# Tuning a helical minibinder against a Brevibacillus minor capsid protein

An arginine stands out on one strand of our target, a minor capsid protein from Brevibacillus, offering both a charged tip for salt bridges and an aliphatic stem for packing. Facing it is a helical minibinder of 73 residues.

Target sequence: MEINKIIKKYLVSKGYNEKEIFLNARPARECISVYSTPGGEPENGLCYPGFQINVKRKDGAYEEIQQITKLLHKIVNATVSGVKIRGFRILDSTPYKLTEEDGCFVYIRNFRLIVKESDI

Starting binder: SKALSEDQKLDAIVIIQFLKRDGDVTPTQYRGAVAVLKSNDGAAARKLVEELLEIAKQKKSEYTENFEKLLAQ

Backbone model:
């Protein structure tokens, strides 16, 4: 299962609206997007899939991505769609502005999970 | 029953990986240690938690007492 689907399911389980989270896509309106990104090299039966959260808002995108990051800390030791999340890494020290589009600011942050290789 | 299961070995690798990188004990590592002992309280699992306790003492971690209680069970 792709990691962005796992992250979307997790965020929905924490109260996010499923219809507002997009996978590998960013529509021309306010949204949250989860992109699958290159991960770390598999090792010792583990893999390190990467993902990027994009928050597109007219206002408050930076603060919202900080709130999402706090929720993601709690994913460790959770099981989502049969995949146990064994670790979580934040790759960007702070969220940063990727672009402005459609009257919105787009802020992003990159992450990695640690999961059993055979689980994905 | 003395050896870690495959699942416990994966968790142990992650715990040690974070300890080496961060040089400290985090809530994630504490919760991981609890999960390992809860699933199989054998000699290898206890050794892992003993290593975590030593690091917690060295760093004067807020988790030191928690690890001591965990091992006393």
């Amino acid at each position: 299962m792709e990691i962005n689907k796992i992250i979307k399911k997790y965020l929905v389980s924490k109260g996010y609206n499923e219809k507002e989270i997009f996978l590998n896509a960013r529509p021309a309106r306010e949204c949250i997007s989860v992109y699958s990104t290159p991960g770390g090299e598999p090792e010792n039966g583990l893999c390190y899939p990467g993902f990027q959260i994009n928050v597109k808002r007219k206002d408050g995108a930076y603060e919202e991505i900080q709130q999402i990051t706090k929720l993601l800390h709690k994913i460790v030791n959770a099981t989502v769609s049969g995949v146990k999340i064994r670790g979580f890494r934040i790759l960007d020290s702070t969220p940063y502005k990727l672009t402005e589009e459609d009257g919105c600011f787009v802020y992003i942050r990159n992450f990695r999970l640690i999961v059993k290789e055979s689980d994905i | 029953s003395k050896a870690l299961s495959e699942d416990q070995k994966l968790d142990a690798i992650v715990i040690i990986q974070f300890l080496k990188r961060d040089g400290d004990v985090t809530p994630t590592q504490y919760r991981g240690a609890v999960a390992v002992l809860k699933s199989n309280d054998g000699a290898a699992a206890r050794k892992l938690v003993e290593e975590l306790l030593e690091i917690a003492k060295q760093k004067k971690s807020e988790y030191t007492e928690n690890f001591e209680k965990l091992l006393a069970q």

Every structure and binding effect here is computed, and none has been measured at the bench.

That arginine is target Arg86. From binder helix 1, Asp7 and Asp11 pair with it and with target Lys84, while binder Leu10 and Val14 lie against it and target Leu46. Mutations are always in the binder, and each round starts from the parent, the best design so far.

## Round 1

In the Leu10→Gln/Ile13→Leu/Phe18→Met/Arg31→Leu variant, predicted recognition of the target is poorer than in the parent. Binder Leu10 and Ile13 normally cover target Leu46, Phe18 rests on target Arg89 and Ile114, and Arg31 has no lasting contact. The variant cannot be placed reliably. A polar glutamine in a greasy contact is one suspect, but the four changes cannot be separated.

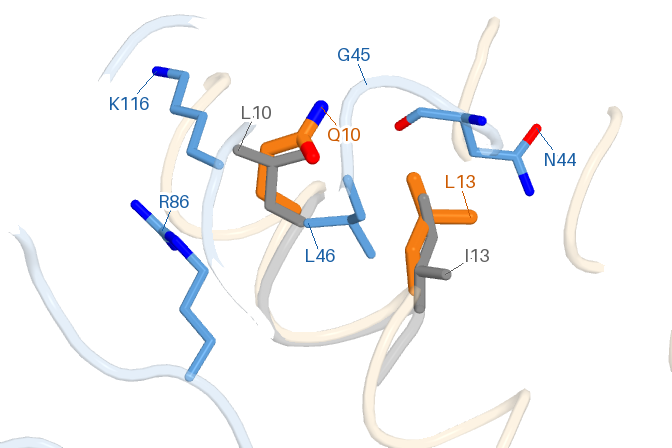
Leu10→Gln and Ile13→Leu near target Leu46, Arg86 and Lys116, with old side chains gray, new ones orange and target residues blue. The close-ups each come from a single predicted structure, whose polar contacts are dashed; a bond that most other predictions lack is treated as absent in the text.

## Round 2

Asp7→Leu is predicted to be strongly unfavorable. The aspartate forms salt bridges with target Lys84 and Arg86, plus a backbone hydrogen bond with the latter, and without it no convincing complex emerges. Leucine has a similar branched shape but no charge, so the carboxylate is probably what matters.

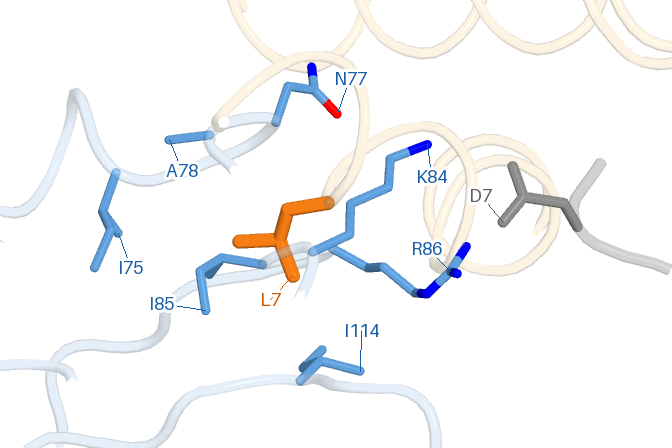
Asp7→Leu beside target Lys84, Ile85 and Arg86.

## Round 3

For modelled binding, Ile13→Asn/Val14→Met/Gln17→Val/Phe18→Trp is highly detrimental. Valine cannot reproduce the hydrogen bond from binder Gln17 to target Tyr48, asparagine is a poor partner for target Leu46, and both side chains touching target Ile114 grow. Any of these could contribute, and the variant's placement is uncertain.

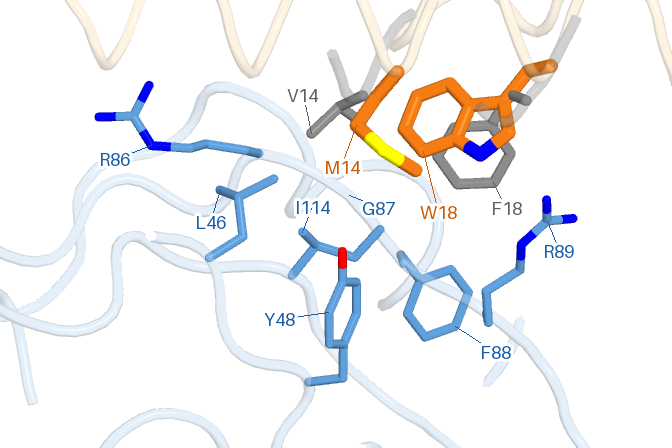
Val14→Met and Phe18→Trp with target Leu46, Arg86, Arg89 and Ile114.

## Round 4

The Glu6→Gln/Asp7→Ser/Phe18→Met/Asp22→Glu variant is expected to recognize the target far less well than the parent. It neutralizes the partner of target Lys116 and one partner of target Lys84 and Arg86. Beside target Arg89, it removes a ring and lengthens a salt-bridging acid. No dependable binding mode remains, and the lost charge at position 7 echoes round 2.

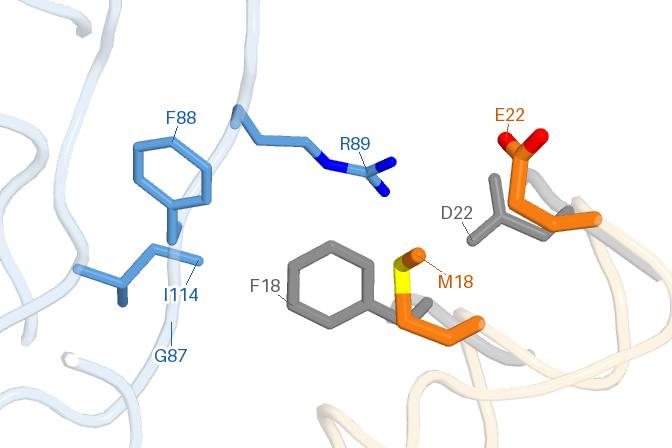
Phe18→Met and Asp22→Glu near target Phe88, Arg89 and Ile114.

## Round 5

Phe18→Tyr is computed to be favorable, and this variant becomes the parent. Phenylalanine lies against target Arg89 and Ile114, whereas tyrosine lies against target Gly87 and Arg89 and hydrogen bonds to the backbone of target Phe88. The added hydroxyl probably satisfies an exposed backbone group on the strand while the ring continues to pack. The gain comes despite binder Thr28 leaving target Val76.

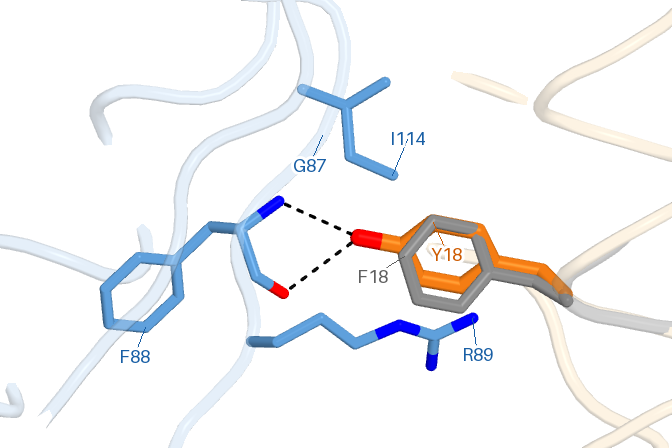
Phe18→Tyr alongside target Gly87, Phe88, Arg89 and Ile114.

## Round 6

For predicted binding, Gln29→Arg is severely detrimental. This glutamine on binder helix 2 only grazes target Val76, Asn77 and Arg86, yet replacing it leaves the complex ill defined. A long, positive side chain may crowd or repel target Arg86, so even a marginal position can constrain the design.

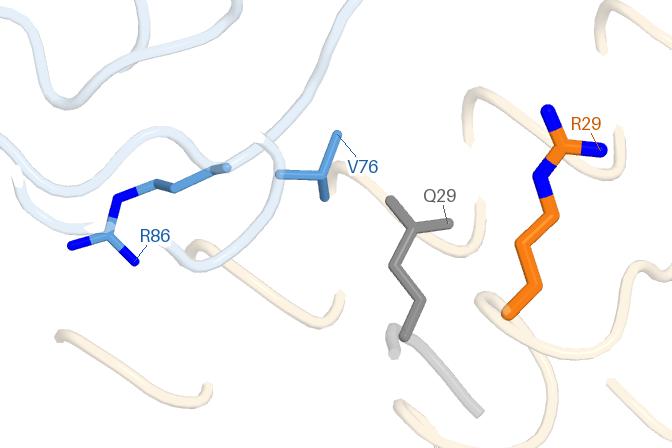
Gln29→Arg near target Val76 and Arg86.

## Round 7

In the Leu52→Ala variant, computed recognition is poorer than in the parent. Neither side chain at this helix 3 position keeps contact with the target, so the interface offers no explanation. Altered packing within the binder is a possibility.

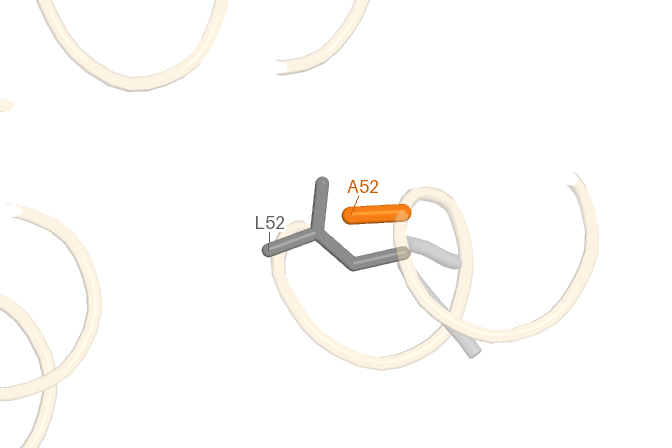
Leu52→Ala, with no target residue close enough to draw.

## Round 8

Leu10→Thr/Asp11→Glu/Arg21→Gly/Thr28→Asn comes out strongly unfavorable in the prediction, with no trustworthy docking. Threonine offers target Leu46 less nonpolar surface, and glutamate changes the reach of the acid paired with target Lys84 and Arg86. Glycine removes a like charge near target Arg89 but may loosen helix 1, while asparagine replaces a residue touching target Asn77. Their individual costs are unknown.

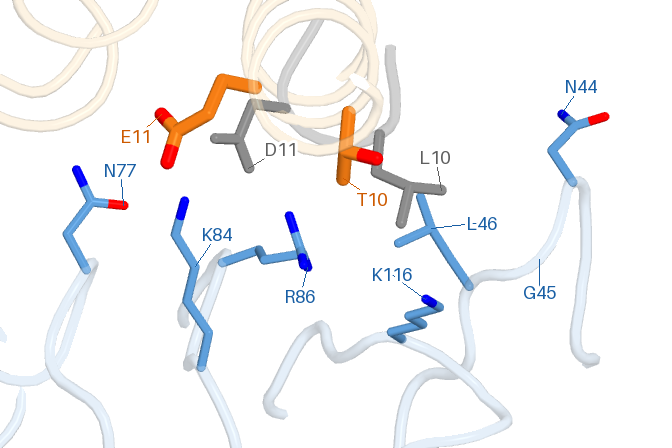
Leu10→Thr and Asp11→Glu with target Leu46, Lys84, Arg86 and Lys116.

## Round 9

For binding, Asp11→Tyr is predicted to be very detrimental. The parent's aspartate bridges target Lys84 and Arg86, which a bulky neutral ring cannot do, and the variant finds no clear seat. Together with round 2, this suggests that the basic pair needs both aspartates, one helical turn apart.

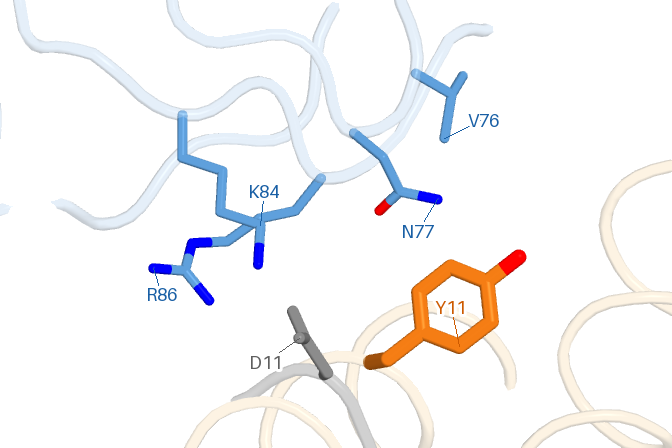
Asp11→Tyr beside target Asn77, Lys84 and Arg86.

## Round 10

With Glu6→Met/Asp7→Met/Tyr18→His/Asp22→Tyr, modelled recognition falls far below the parent's. Acids that pair with target Lys116, Lys84, Arg86 and Arg89 disappear, and histidine may be too short to reach the backbone of target Phe88. The new geometry is unresolved, but lost charge complementarity is a reasonable reading.

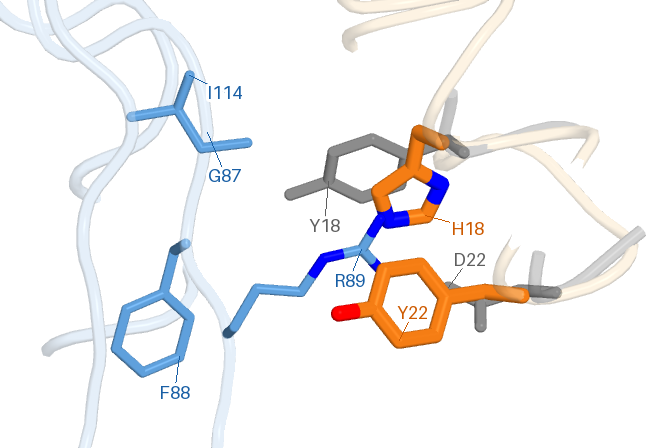
Tyr18→His and Asp22→Tyr near target Gly87, Phe88 and Arg89.

## Round 11

Leu10→Met is unfavorable in the model. Methionine keeps leucine's contacts with target Leu46, Arg86 and Lys116 and adds target Gly45. Elsewhere, however, binder Asp22 loses its salt bridge to target Arg89, and binder Thr28 leaves target Asn77. The longer, more flexible chain may seat the helix differently, so an extra local contact need not mean a better fit.

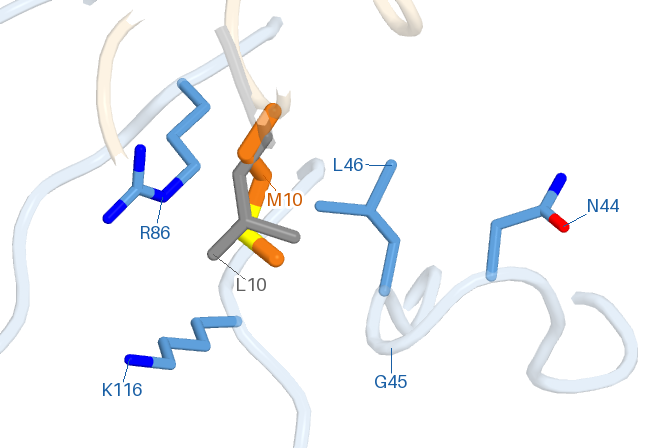
Leu10→Met among target Gly45, Leu46, Arg86 and Lys116.

## Round 12

For computed binding, Glu6→Asp/Asp7→Leu/Val14→Ile/Gln17→Lys is highly detrimental, and the complex is poorly determined. Asp7→Leu was already costly alone and could suffice here. The other mutations shorten the acid facing target Lys116, add bulk against target Leu46 and Ile114, and put a positive charge where glutamine bonds to target Tyr48.

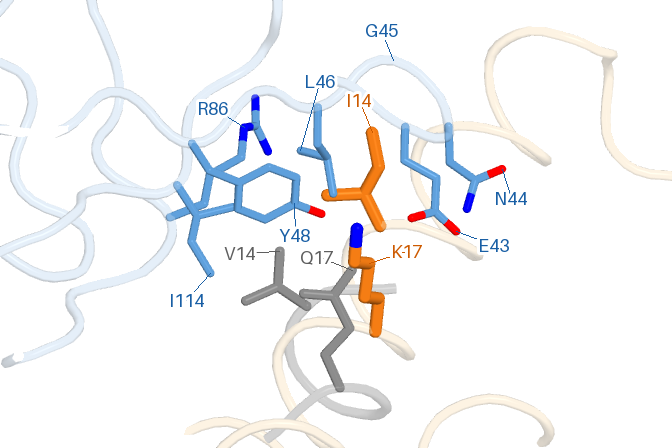
Val14→Ile and Gln17→Lys with target Leu46, Tyr48, Arg86 and Ile114.

## Round 13

In the Glu6→Met/Asp7→Ala/Leu10→Phe/Asp11→Asn variant, predicted recognition is much poorer than in the parent. The acids serving target Lys84, Arg86 and Lys116 are all gone, and a larger ring replaces the leucine against target Leu46. No reliable arrangement appears, most plausibly because the acidic patch has been erased.

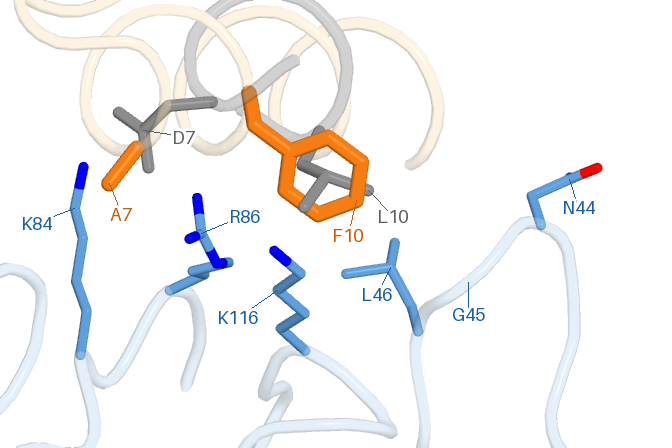
Leu10→Phe and Asp7→Ala near target Leu46, Lys84, Arg86 and Lys116.

## Round 14

Glu6→Arg/Leu10→Ile/Ile13→Met/Tyr18→Glu is expected to be very unfavorable. It reverses the charge facing target Lys116, reshapes two side chains on target Leu46, and removes the tyrosine bonded to target Phe88. Repulsion and lost packing are both plausible, though the model is too uncertain to distinguish them.

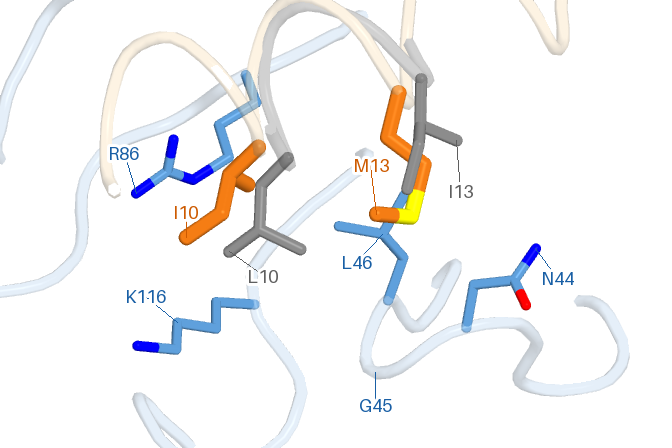
Leu10→Ile and Ile13→Met beside target Asn44, Leu46 and Arg86.

## Round 15

For predicted binding, Glu6→Ile/Val14→Tyr/Gln17→Asp/Gln29→Tyr is severely detrimental. The partners of target Lys116 and Tyr48 are replaced, and a ring arrives at the rim near target Val76. Tyrosine may also be too large for valine's niche among target Leu46, Arg86 and Ile114. Without a credible structure, that remains conjecture.

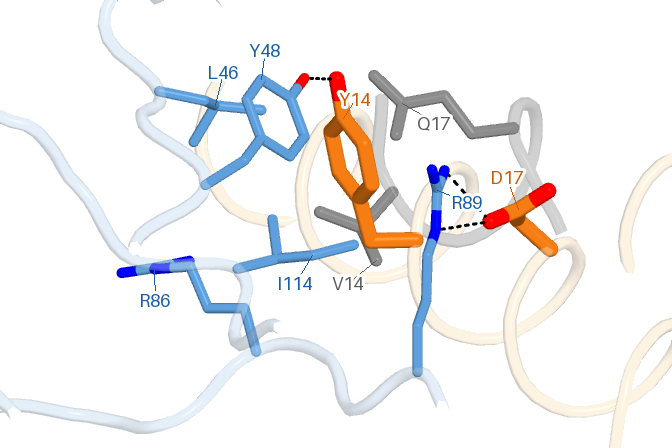
Val14→Tyr and Gln17→Asp with target Leu46, Tyr48, Arg86 and Ile114.

## Round 16

In the Ile15→Leu/Leu19→Ala/Lys38→Met/Leu52→Ala variant, modelled recognition improves, and all four mutations carry forward. None of the old residues holds a steady target contact, and of the new ones only Met38 does, reaching target Asn44 from helix 2. Binder Gln17 gains a hydrogen bond to target Arg89, which loses both its like-charged neighbor, binder Arg21, and its salt bridge to binder Asp22. Binder Thr28 also leaves target Asn77.

A subtle repacking of the helices could underlie this, but no single mutation can take the credit. Notice that Leu52→Ala, unfavorable alone, is accommodated in this company.

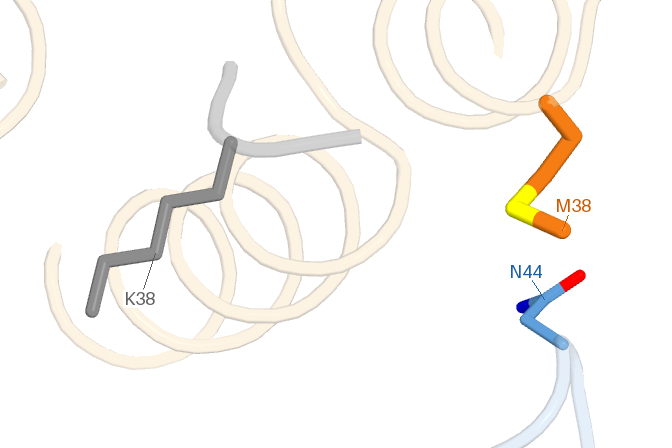
Lys38→Met next to target Asn44.

## Round 17

Ala3→Glu/Lys9→Arg/Ile16→Leu/Met38→Lys is predicted to be favorable and gives the next parent. Positions 3, 9 and 16 stay off the interface. The restored lysine still rests on target Asn44, so that contact does not require methionine. Binder Tyr18 now packs against target Lys74 and Ile75, and the salt bridge from binder Glu6 to target Lys116 shows up again. The benefit looks indirect, and its source is not isolated.

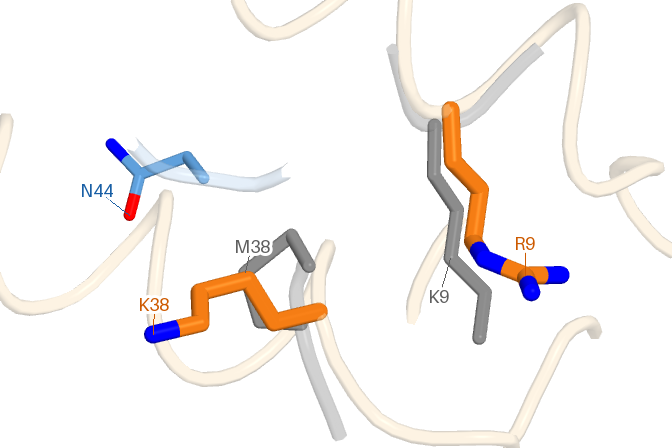
Met38→Lys and Lys9→Arg, with target Asn44.

## Round 18

For modelled binding, Leu15→Asn/Tyr18→Arg/Tyr30→Leu/Glu62→Asp is strongly detrimental, so the parent stays. In that parent, Leu15 and Tyr18 share target Ile75, Tyr18 bonds to the backbone of target Phe88, Tyr30 brushes target Asn44, and Glu62 pairs with target Lys74. None of the replacements holds a contact. The binder shifts, and its Leu10, Gln17 and Lys38 lose target Gly45, Arg89 and Asn44, respectively. Trading the tyrosine for a positive charge in basic surroundings is a likely contributor.

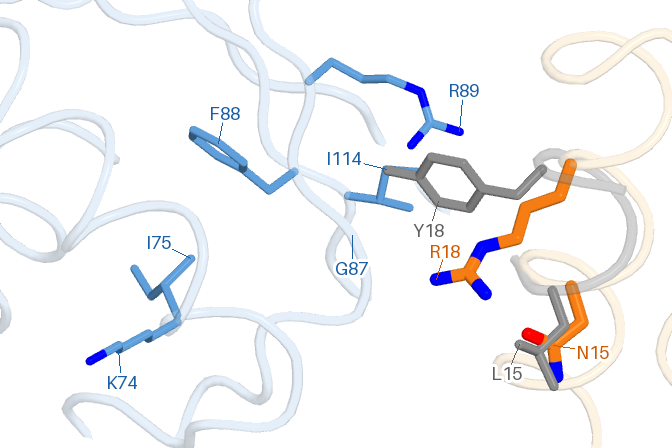
Tyr18→Arg and Leu15→Asn near target Lys74, Ile75, Phe88 and Arg89.

## Round 19

In the Leu48→Met variant, computed recognition improves over the parent, and the mutation is kept. Neither residue at this helix 3 position steadily touches the target, but binder Tyr63 on helix 4 gains packing against target Lys74. Methionine may adjust how the helices sit together and so bring that tyrosine closer.

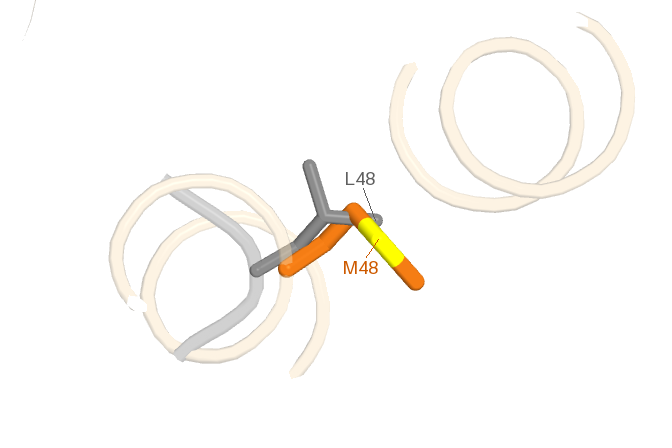
Leu48→Met, with no target residue near enough to show.

## What this target wants

The round 19 design is the best overall, predicted to bind far better than the start and with a confidently modelled interface. It carries Ala3→Glu/Lys9→Arg/Ile15→Leu/Ile16→Leu/Phe18→Tyr/Leu19→Ala/Leu48→Met/Leu52→Ala.

Final binder: SKELSEDQRLDAIVLLQYAKRDGDVTPTQYRGAVAVLKSNDGAAARKMVEEALEIAKQKKSEYTENFEKLLAQ

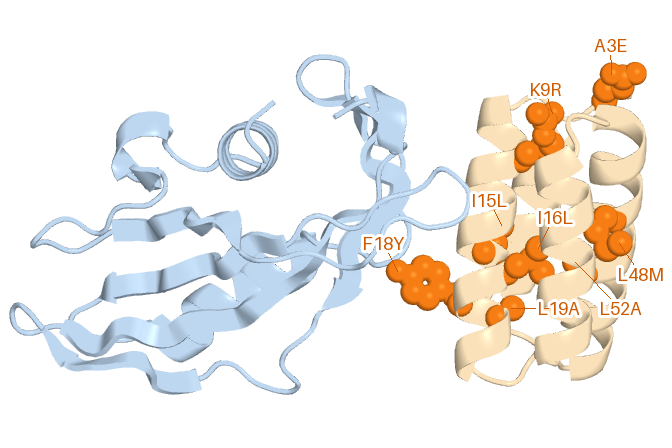
The whole final complex, with the target pale blue, the binder pale orange and side chains that differ from the start as orange spheres.

The predictions favor an acidic start to helix 1. Binder Asp7 and Asp11 hold target Lys84 and Arg86, and single mutations support the importance of each. Binder Glu6 pairs with target Lys116, though it is never changed alone. Next comes an aliphatic patch of binder Leu10, Ile13 and Val14 over target Leu46, with leucine preferred to methionine at position 10.

Farther along, the models favor hydrogen bonding combined with packing. Binder Gln17 bonds to target Tyr48 and Arg89, while Tyr18, preferred to phenylalanine, reaches the backbones of target Lys74 and Phe88. Around the rim, binder Leu15 and Tyr63 cover target Ile75, binder Glu62 and Tyr63 engage target Lys74, and binder Val34 and Lys38 meet target Asn44, although these positions are not tested singly.

The predictions argue against hydrophobic replacements for either aspartate and against arginine at position 29. Less directly, they discourage charged residues at position 18 and changing several contact residues at once. Once the main face fits, they favor keeping it intact and exploring the positions behind it, where the effect of a mutation may depend on its neighbors.